# Side-chain changes in a minibinder against a glyoxalase-family protein

The target was a glyoxalase/fosfomycin resistance/dioxygenase domain-containing protein.

Target sequence: MEHKAISIRPFIGAKDFELSRSFYRDLGFEETILSHNMSVFKTDGLSFYLQDAYVKDWIDNTMIFLEVDDVNRFWEELVALNLTANYQEAKLTPIREDYWGRECFLHDPSGILWHFGEFFKS

Starting minibinder sequence: MRYNNAAYREAMRLLRRGDIEGAARFYARYNVKLIGYPDDEEAFEQYYQVFRRIFRREYDRMR

The predicted pose of the binder on its target:
Amino acid sequence: MEHKAISIRPFIGAKDFELSRSFYRDLGFEETILSHNMSVFKTDGLSFYLQDAYVKDWIDNTMIFLEVDDVNRFWEELVALNLTANYQEAKLTPIREDYWGRECFLHDPSGILWHFGEFFKS
Amino acid sequence: MRYNNAAYREAMRLLRRGDIEGAARFYARYNVKLIGYPDDEEAFEQYYQVFRRIFRREYDRMR
Repeated sequence: MEHKAISIRPFIGAKDFELSRSFYRDLGFEETILSHNMSVFKTDGLSFYLQDAYVKDWIDNTMIFLEVDDVNRFWEELVALNLTANYQEAKLTPIREDYWGRECFLHDPSGILWHFGEFFKS
Repeated sequence: MRYNNAAYREAMRLLRRGDIEGAARFYARYNVKLIGYPDDEEAFEQYYQVFRRIFRREYDRMR
């Protein structure tokens, strides 16, 4: 193959598209509007599409793992954003340790599950 | 549409009075209740340690 992959962008749905747009802007992603029913959100070379499409079974099985360099600092920053106070359906769950590392969890207003995780050193 | 948080306003009321510990514990308890684990003391402690630091800094800036 002569070409490399450049990026990967998951598509995630939204129960309330405008509410989810607000949530991801508050989370710190930069939004570029593509149409009335789709936006791209970007931070630090990472990106995803948010679409105005809600299928409960798809969202209930949508999970994103975002590897972070310091999950303790990431946890503190997430808490400081006060997201759960402004988004009634959002949930921010504190750090749990597993054999591979440590992670905390964020459910967005539609139920999309984000893991923010840090692997132990090998 | 975002919601205005009455619990956050109560935490800020406590903080403006100089009750940093009360504000941090109240708001930590509120957040642990939101995630559905009101009796999870480890989750409470993780929230409390962050809110305690944040609210102390905010109080010091209010003077």

Every structure and binding outcome described here was predicted by computation, and none was measured.

## 1. R2->P/Q46->E

The binder's loop residue R2 formed a salt bridge with target D26 and lay against N86. Its Q46, in helix 3, contacted target W75, P94 and I95 and hydrogen-bonded to the I95 backbone. For the R2->P/Q46->E candidate, predicted binding deteriorated sharply. Proline could not maintain the salt bridge, and E46 lost I95, possibly because glutamate lacks glutamine's hydrogen-bond donor. The starting design remained the parent.

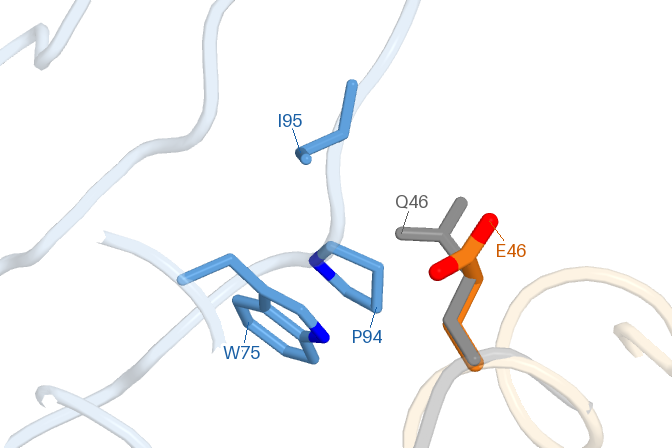
Q46->E beside target W75, P94 and I95, with the old side chain gray, the new one orange and target residues blue. Throughout, dashed lines are the polar contacts of just the one model drawn; the discussion ignores those that don't recur across predictions.

## 2. R2->Y/I35->M

This candidate replaced R2, the partner of target D26, along with helix 2 residue I35, which rested on target T93. Once mutated, the binder was expected to grip more loosely than the parent. M35 shifted to target K91 and L92, while Y2 found no lasting partner. The missing salt bridge was again a plausible cost.

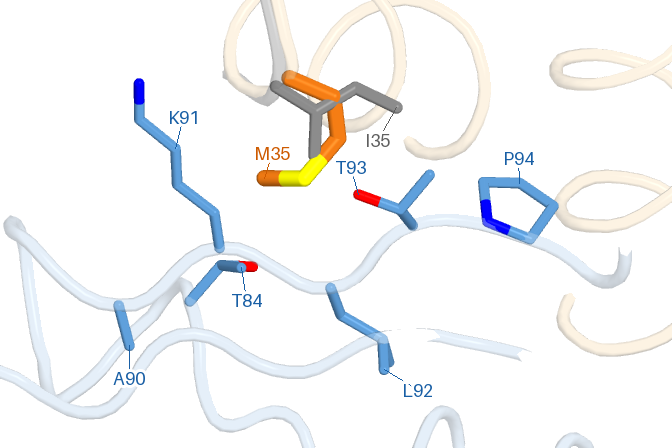
I35->M with target K91, L92, T93 and their neighbours.

## 3. N4->K/F51->W

In the parent, loop residue N4 had no stable target contact, and F51 in helix 3 lay against target V79. Under N4->K/F51->W, the modelled interaction was favoured, and this candidate became the parent. W51 retained V79 and also reached target N82, whereas K4 only grazed target A85 and N86. The larger indole ring may have covered enough extra surface to offset a lost hydrogen bond between binder N31 and target T84.

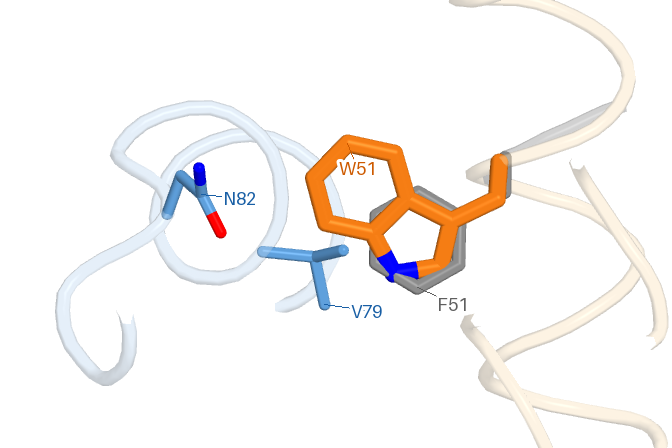
F51->W beside target V79 and N82.

## 4. K4->N/N5->D

In the binder's loop, K4 brushed target A85 and N86, while N5 contacted target A85 and hydrogen-bonded to the T84 backbone. For K4->N/N5->D, predicted binding persisted essentially unchanged, and the parent was kept. N4 took over the backbone bond, D5 scarcely reached A85, and binder Y8 lost target N82. The lysine thus seemed dispensable, although the accompanying mutation clouded that comparison.

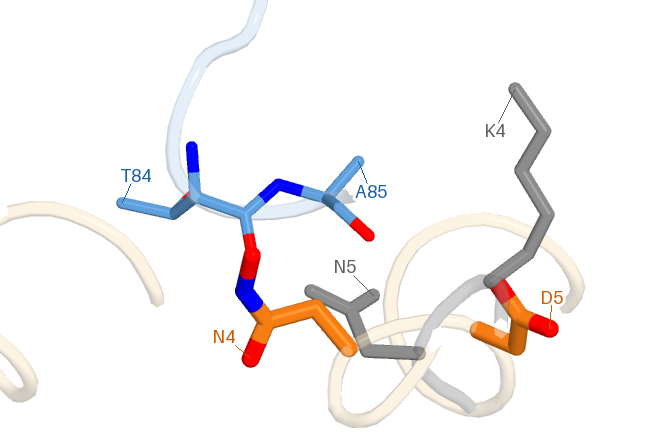
K4->N/N5->D near target T84 and A85, with the old binder laid onto the new pose.

## 5. N31->S/W51->F

Binder N31, in helix 2, lightly touched target T84, and binder W51 spanned target V79 and N82. With both replaced, the computed grip was far looser than the parent's. S31 made no steady contact, and F51 kept only V79. This was consistent with a benefit from tryptophan's longer reach, though serine may have shared the cost.

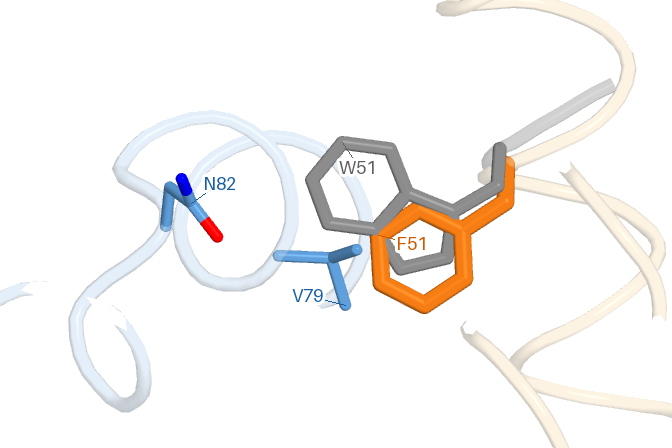
W51->F beside target V79 and N82.

## 6. I35->A/Y47->H

The parent's I35 lay against target K91 and T93. Its Y47, in helix 3, sat among target W75, V79 and P94 and hydrogen-bonded to the L92 backbone. Under I35->A/Y47->H, interaction was predicted to be disfavoured. A35 only skimmed K91 and L92, and H47 lost both V79 and the backbone bond. The shorter side chains probably left gaps that new contacts from binder N31 and Y37 could not offset.

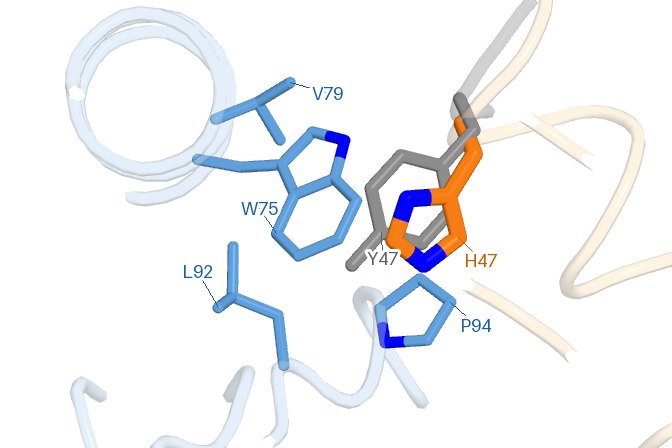
Y47->H among target W75, V79, L92 and P94.

## 7. I35->M/R53->D

Here I35, beside target K91 and T93, was changed together with helix 3 residue R53, which formed a salt bridge with target E76. For this candidate, modelled binding deteriorated greatly. M35 kept both neighbours and added target L92, but D53 had no stable partner. The likelier cause was the broken salt bridge, perhaps compounded by placing a negative charge near E76.

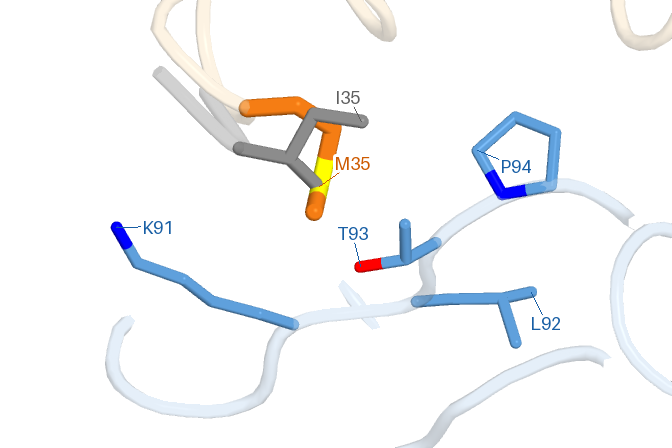
I35->M alongside target K91, L92, T93 and P94.

## 8. K4->R/N31->F

Both binder residues were peripheral, with K4 grazing target A85 and N86 and N31 grazing target T84. Once K4->R/N31->F was made, the binder was predicted to hold much more loosely. R4 behaved like lysine, and F31 brushed target N82 and T84. Elsewhere, target P94 exchanged binder Q46 for I35 and Y37, among other shifts. The bulky ring may have disturbed the fit, but the contacts did not clearly explain so large a decline.

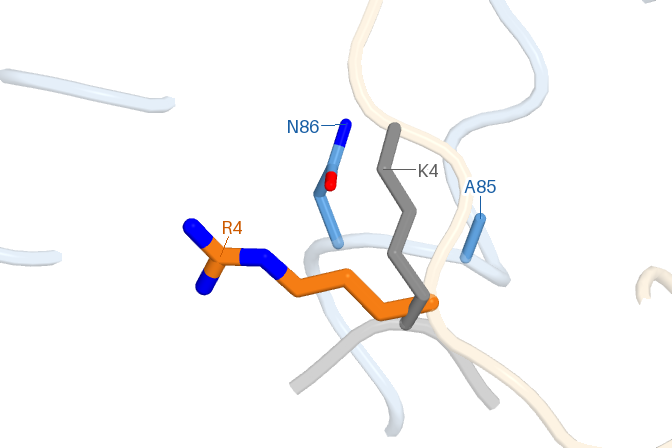
K4->R near target A85 and N86.

## 9. L34->E/V50->A

Binder L34, in helix 2, rested on target T84, while V50, in helix 3, contacted target E76 and V79. Under L34->E/V50->A, the computed interaction was favoured, and both mutations passed into the new parent. E34 lightly touched target K91, A50 retained only V79, and binder I54 gained contact with V79. Alanine may have let helix 3 settle more snugly, and glutamate may have complemented the charge of K91, but their contributions were not separated.

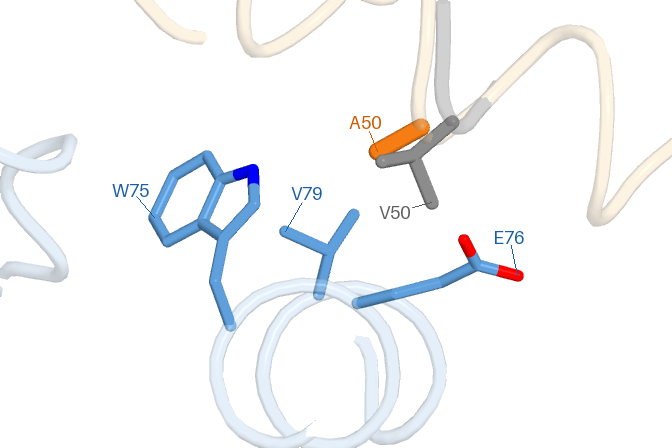
V50->A beside target W75, E76 and V79.

## 10. W51->F/I54->V

Along the binder's helix 3, W51 covered target V79 and N82, and I54 covered target E76, V79 and A80. For W51->F/I54->V, predicted binding deteriorated markedly. F51 retained only V79 and V54 only A80, while binder Y27 no longer lay against N82. Shrinking both neighbours probably thinned the packing over the target helix.

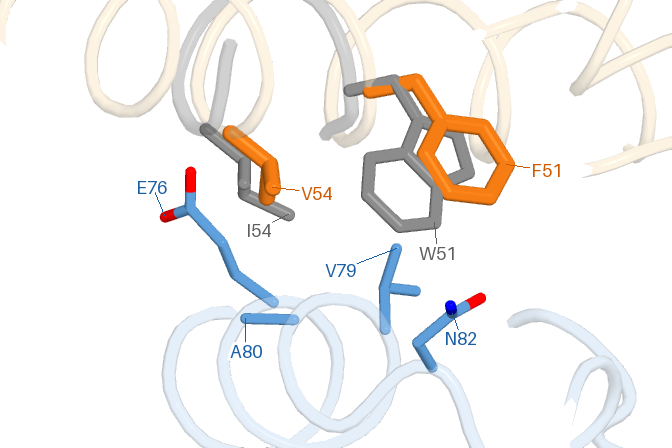
W51->F/I54->V with target E76, V79, A80 and N82.

## 11. Y27->D/Y47->L

Binder Y27, in helix 2, leaned on target N82 and hydrogen-bonded to it, while binder Y47 engaged target W75, V79, P94 and the L92 backbone. With both tyrosines replaced, the expected grip was far weaker than the parent's. The binder could not be placed reliably on the target, so its new contacts were unknown. Losing rings that supplied both packing and hydrogen bonds plausibly left it poorly anchored.

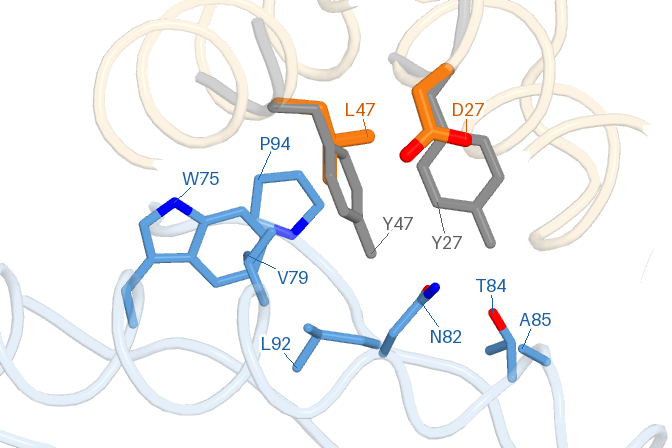
Y27->D/Y47->L with target residues including W75, V79, N82, L92 and P94.

## 12. Q46->E/A50->G

The parent's Q46 contacted target W75, P94 and I95, bonding to the I95 backbone, and its A50 touched target V79. Under Q46->E/A50->G, the modelled interaction was strongly disfavoured. E46 lost I95, as in the first candidate, and G50 made no lasting contact. Both losses may have mattered, and glycine could also have destabilised helix 3.

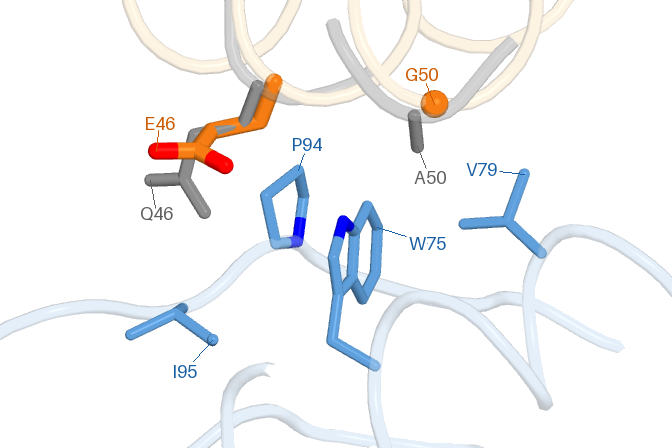
Q46->E/A50->G beside target W75, V79, P94 and I95.

## 13. Y3->F/W51->F

The binder's loop residue Y3 rested on target A85, and its W51 bridged target V79 and N82. For Y3->F/W51->F, binding was predicted to deteriorate. F3 only skimmed target A85 and N86, and F51 again lost N82, although binder N31 regained its hydrogen bond to target T84. Every return to F51 had accompanied a decline, which suggested a preference for tryptophan without isolating it.

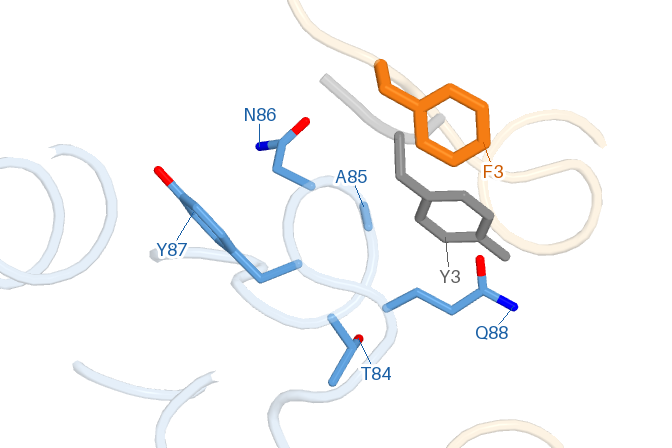
Y3->F near target T84, A85, N86, Y87 and Q88.

## 14. Y27->M/Y47->L

This candidate replaced Y27, the partner of target N82, and Y47, which met target W75, V79, L92 and P94. Once these mutations were made, the computed grip was much looser. M27 hardly reached N82, and L47 lost P94 and the L92 backbone bond. Binder Y3 gained hydrogen bonds to target D26 and N82, but binder Y8 and A43 lost contacts. Hydrophobicity alone apparently could not replace the tyrosines' shape and hydroxyl groups.

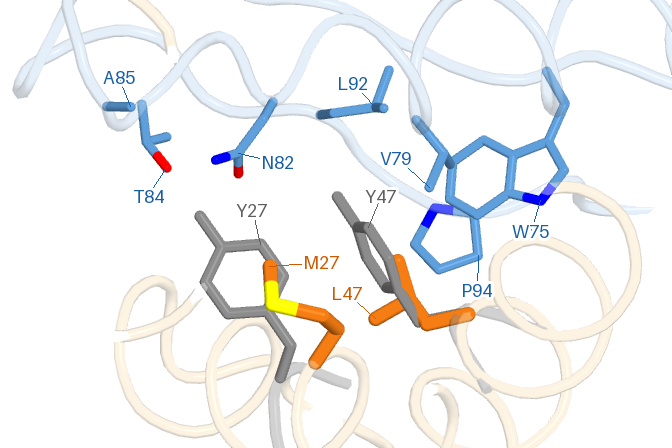
Y27->M/Y47->L with target residues including W75, V79, N82, L92 and P94.

## 15. Y47->W/A50->T

Binder Y47 and A50 both contacted target V79, with the tyrosine also engaging target W75, P94 and the L92 backbone. Under Y47->W/A50->T, the predicted interaction was disfavoured. W47 touched all four residues but lost the backbone bond. T50 contacted target E76 and V79 and hydrogen-bonded to W75, which parted from binder Q46. The extra bulk may have crowded a site better suited to tyrosine and alanine.

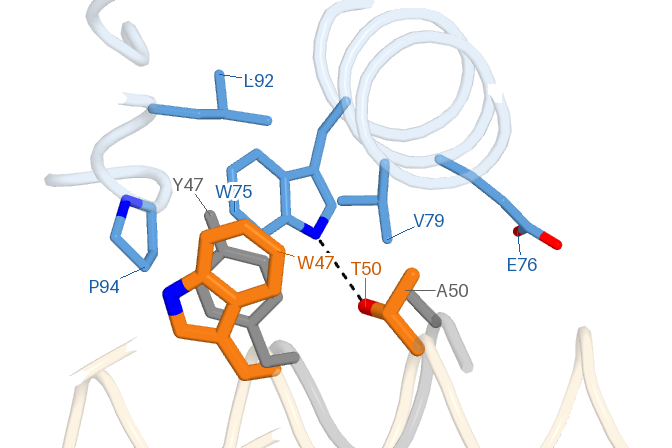
Y47->W/A50->T among target W75, E76, V79, L92 and P94.

## 16. E34->R/I54->R

The parent's E34 brushed target K91, and its I54 lay across target E76, V79 and A80. With arginine at both positions, the binder was expected to grip less tightly. R34 hydrogen-bonded to the backbone of target T84 and Q88, but R54 retained only A80. The new polar bonds seemingly did not repay the loss of isoleucine's compact packing.

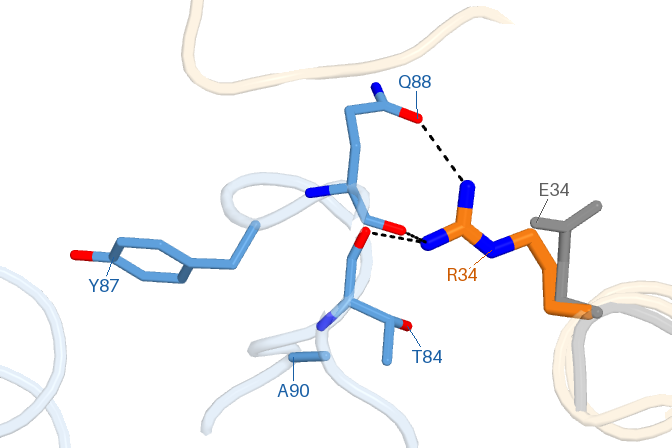
E34->R near target T84, Y87, Q88 and A90.

## The final design and the target's preferences

The best design was candidate 9, which carried N4->K/L34->E/V50->A/F51->W relative to the start. It was predicted to bind far better than the starting design, with a confidently modelled interface.

Final sequence: MRYKNAAYREAMRLLRRGDIEGAARFYARYNVKEIGYPDDEEAFEQYYQAWRRIFRREYDRMR

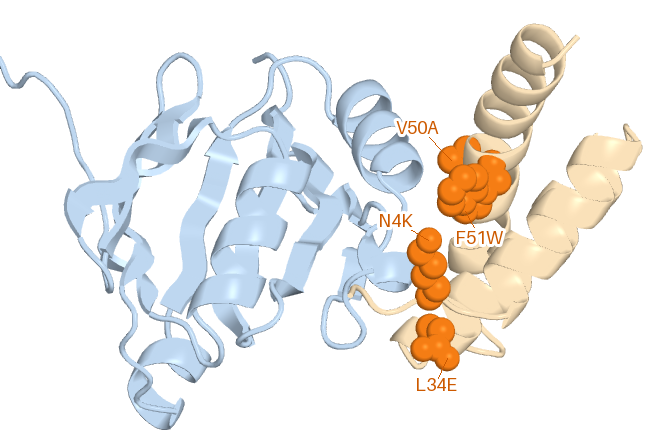
The final complex, with the target pale blue, the binder pale orange and side chains that differ from the start as orange spheres.

Because mutations came in pairs, preferences at single positions remained inferences. The predictions favoured a binder whose helix 3 covered target W75, V79 and P94, with Q46 and Y47 hydrogen-bonding to the target backbone at I95 and L92, respectively. On that helix they favoured a small alanine at 50, a broad tryptophan at 51, isoleucine at 54 and a positive R53 facing target E76, which also paired with binder R57. Elsewhere, they favoured keeping binder Y27 against target N82, R2 against target D26, and I35 against target K91 and T93.

Binder positions 4 and 5 tolerated some polar substitution, and position 34 accepted glutamate. The predictions argued against acidic residues at 46 or 53, replacement of R2, Y27 or Y47, glycine at 50, and smaller side chains at 51 or 54.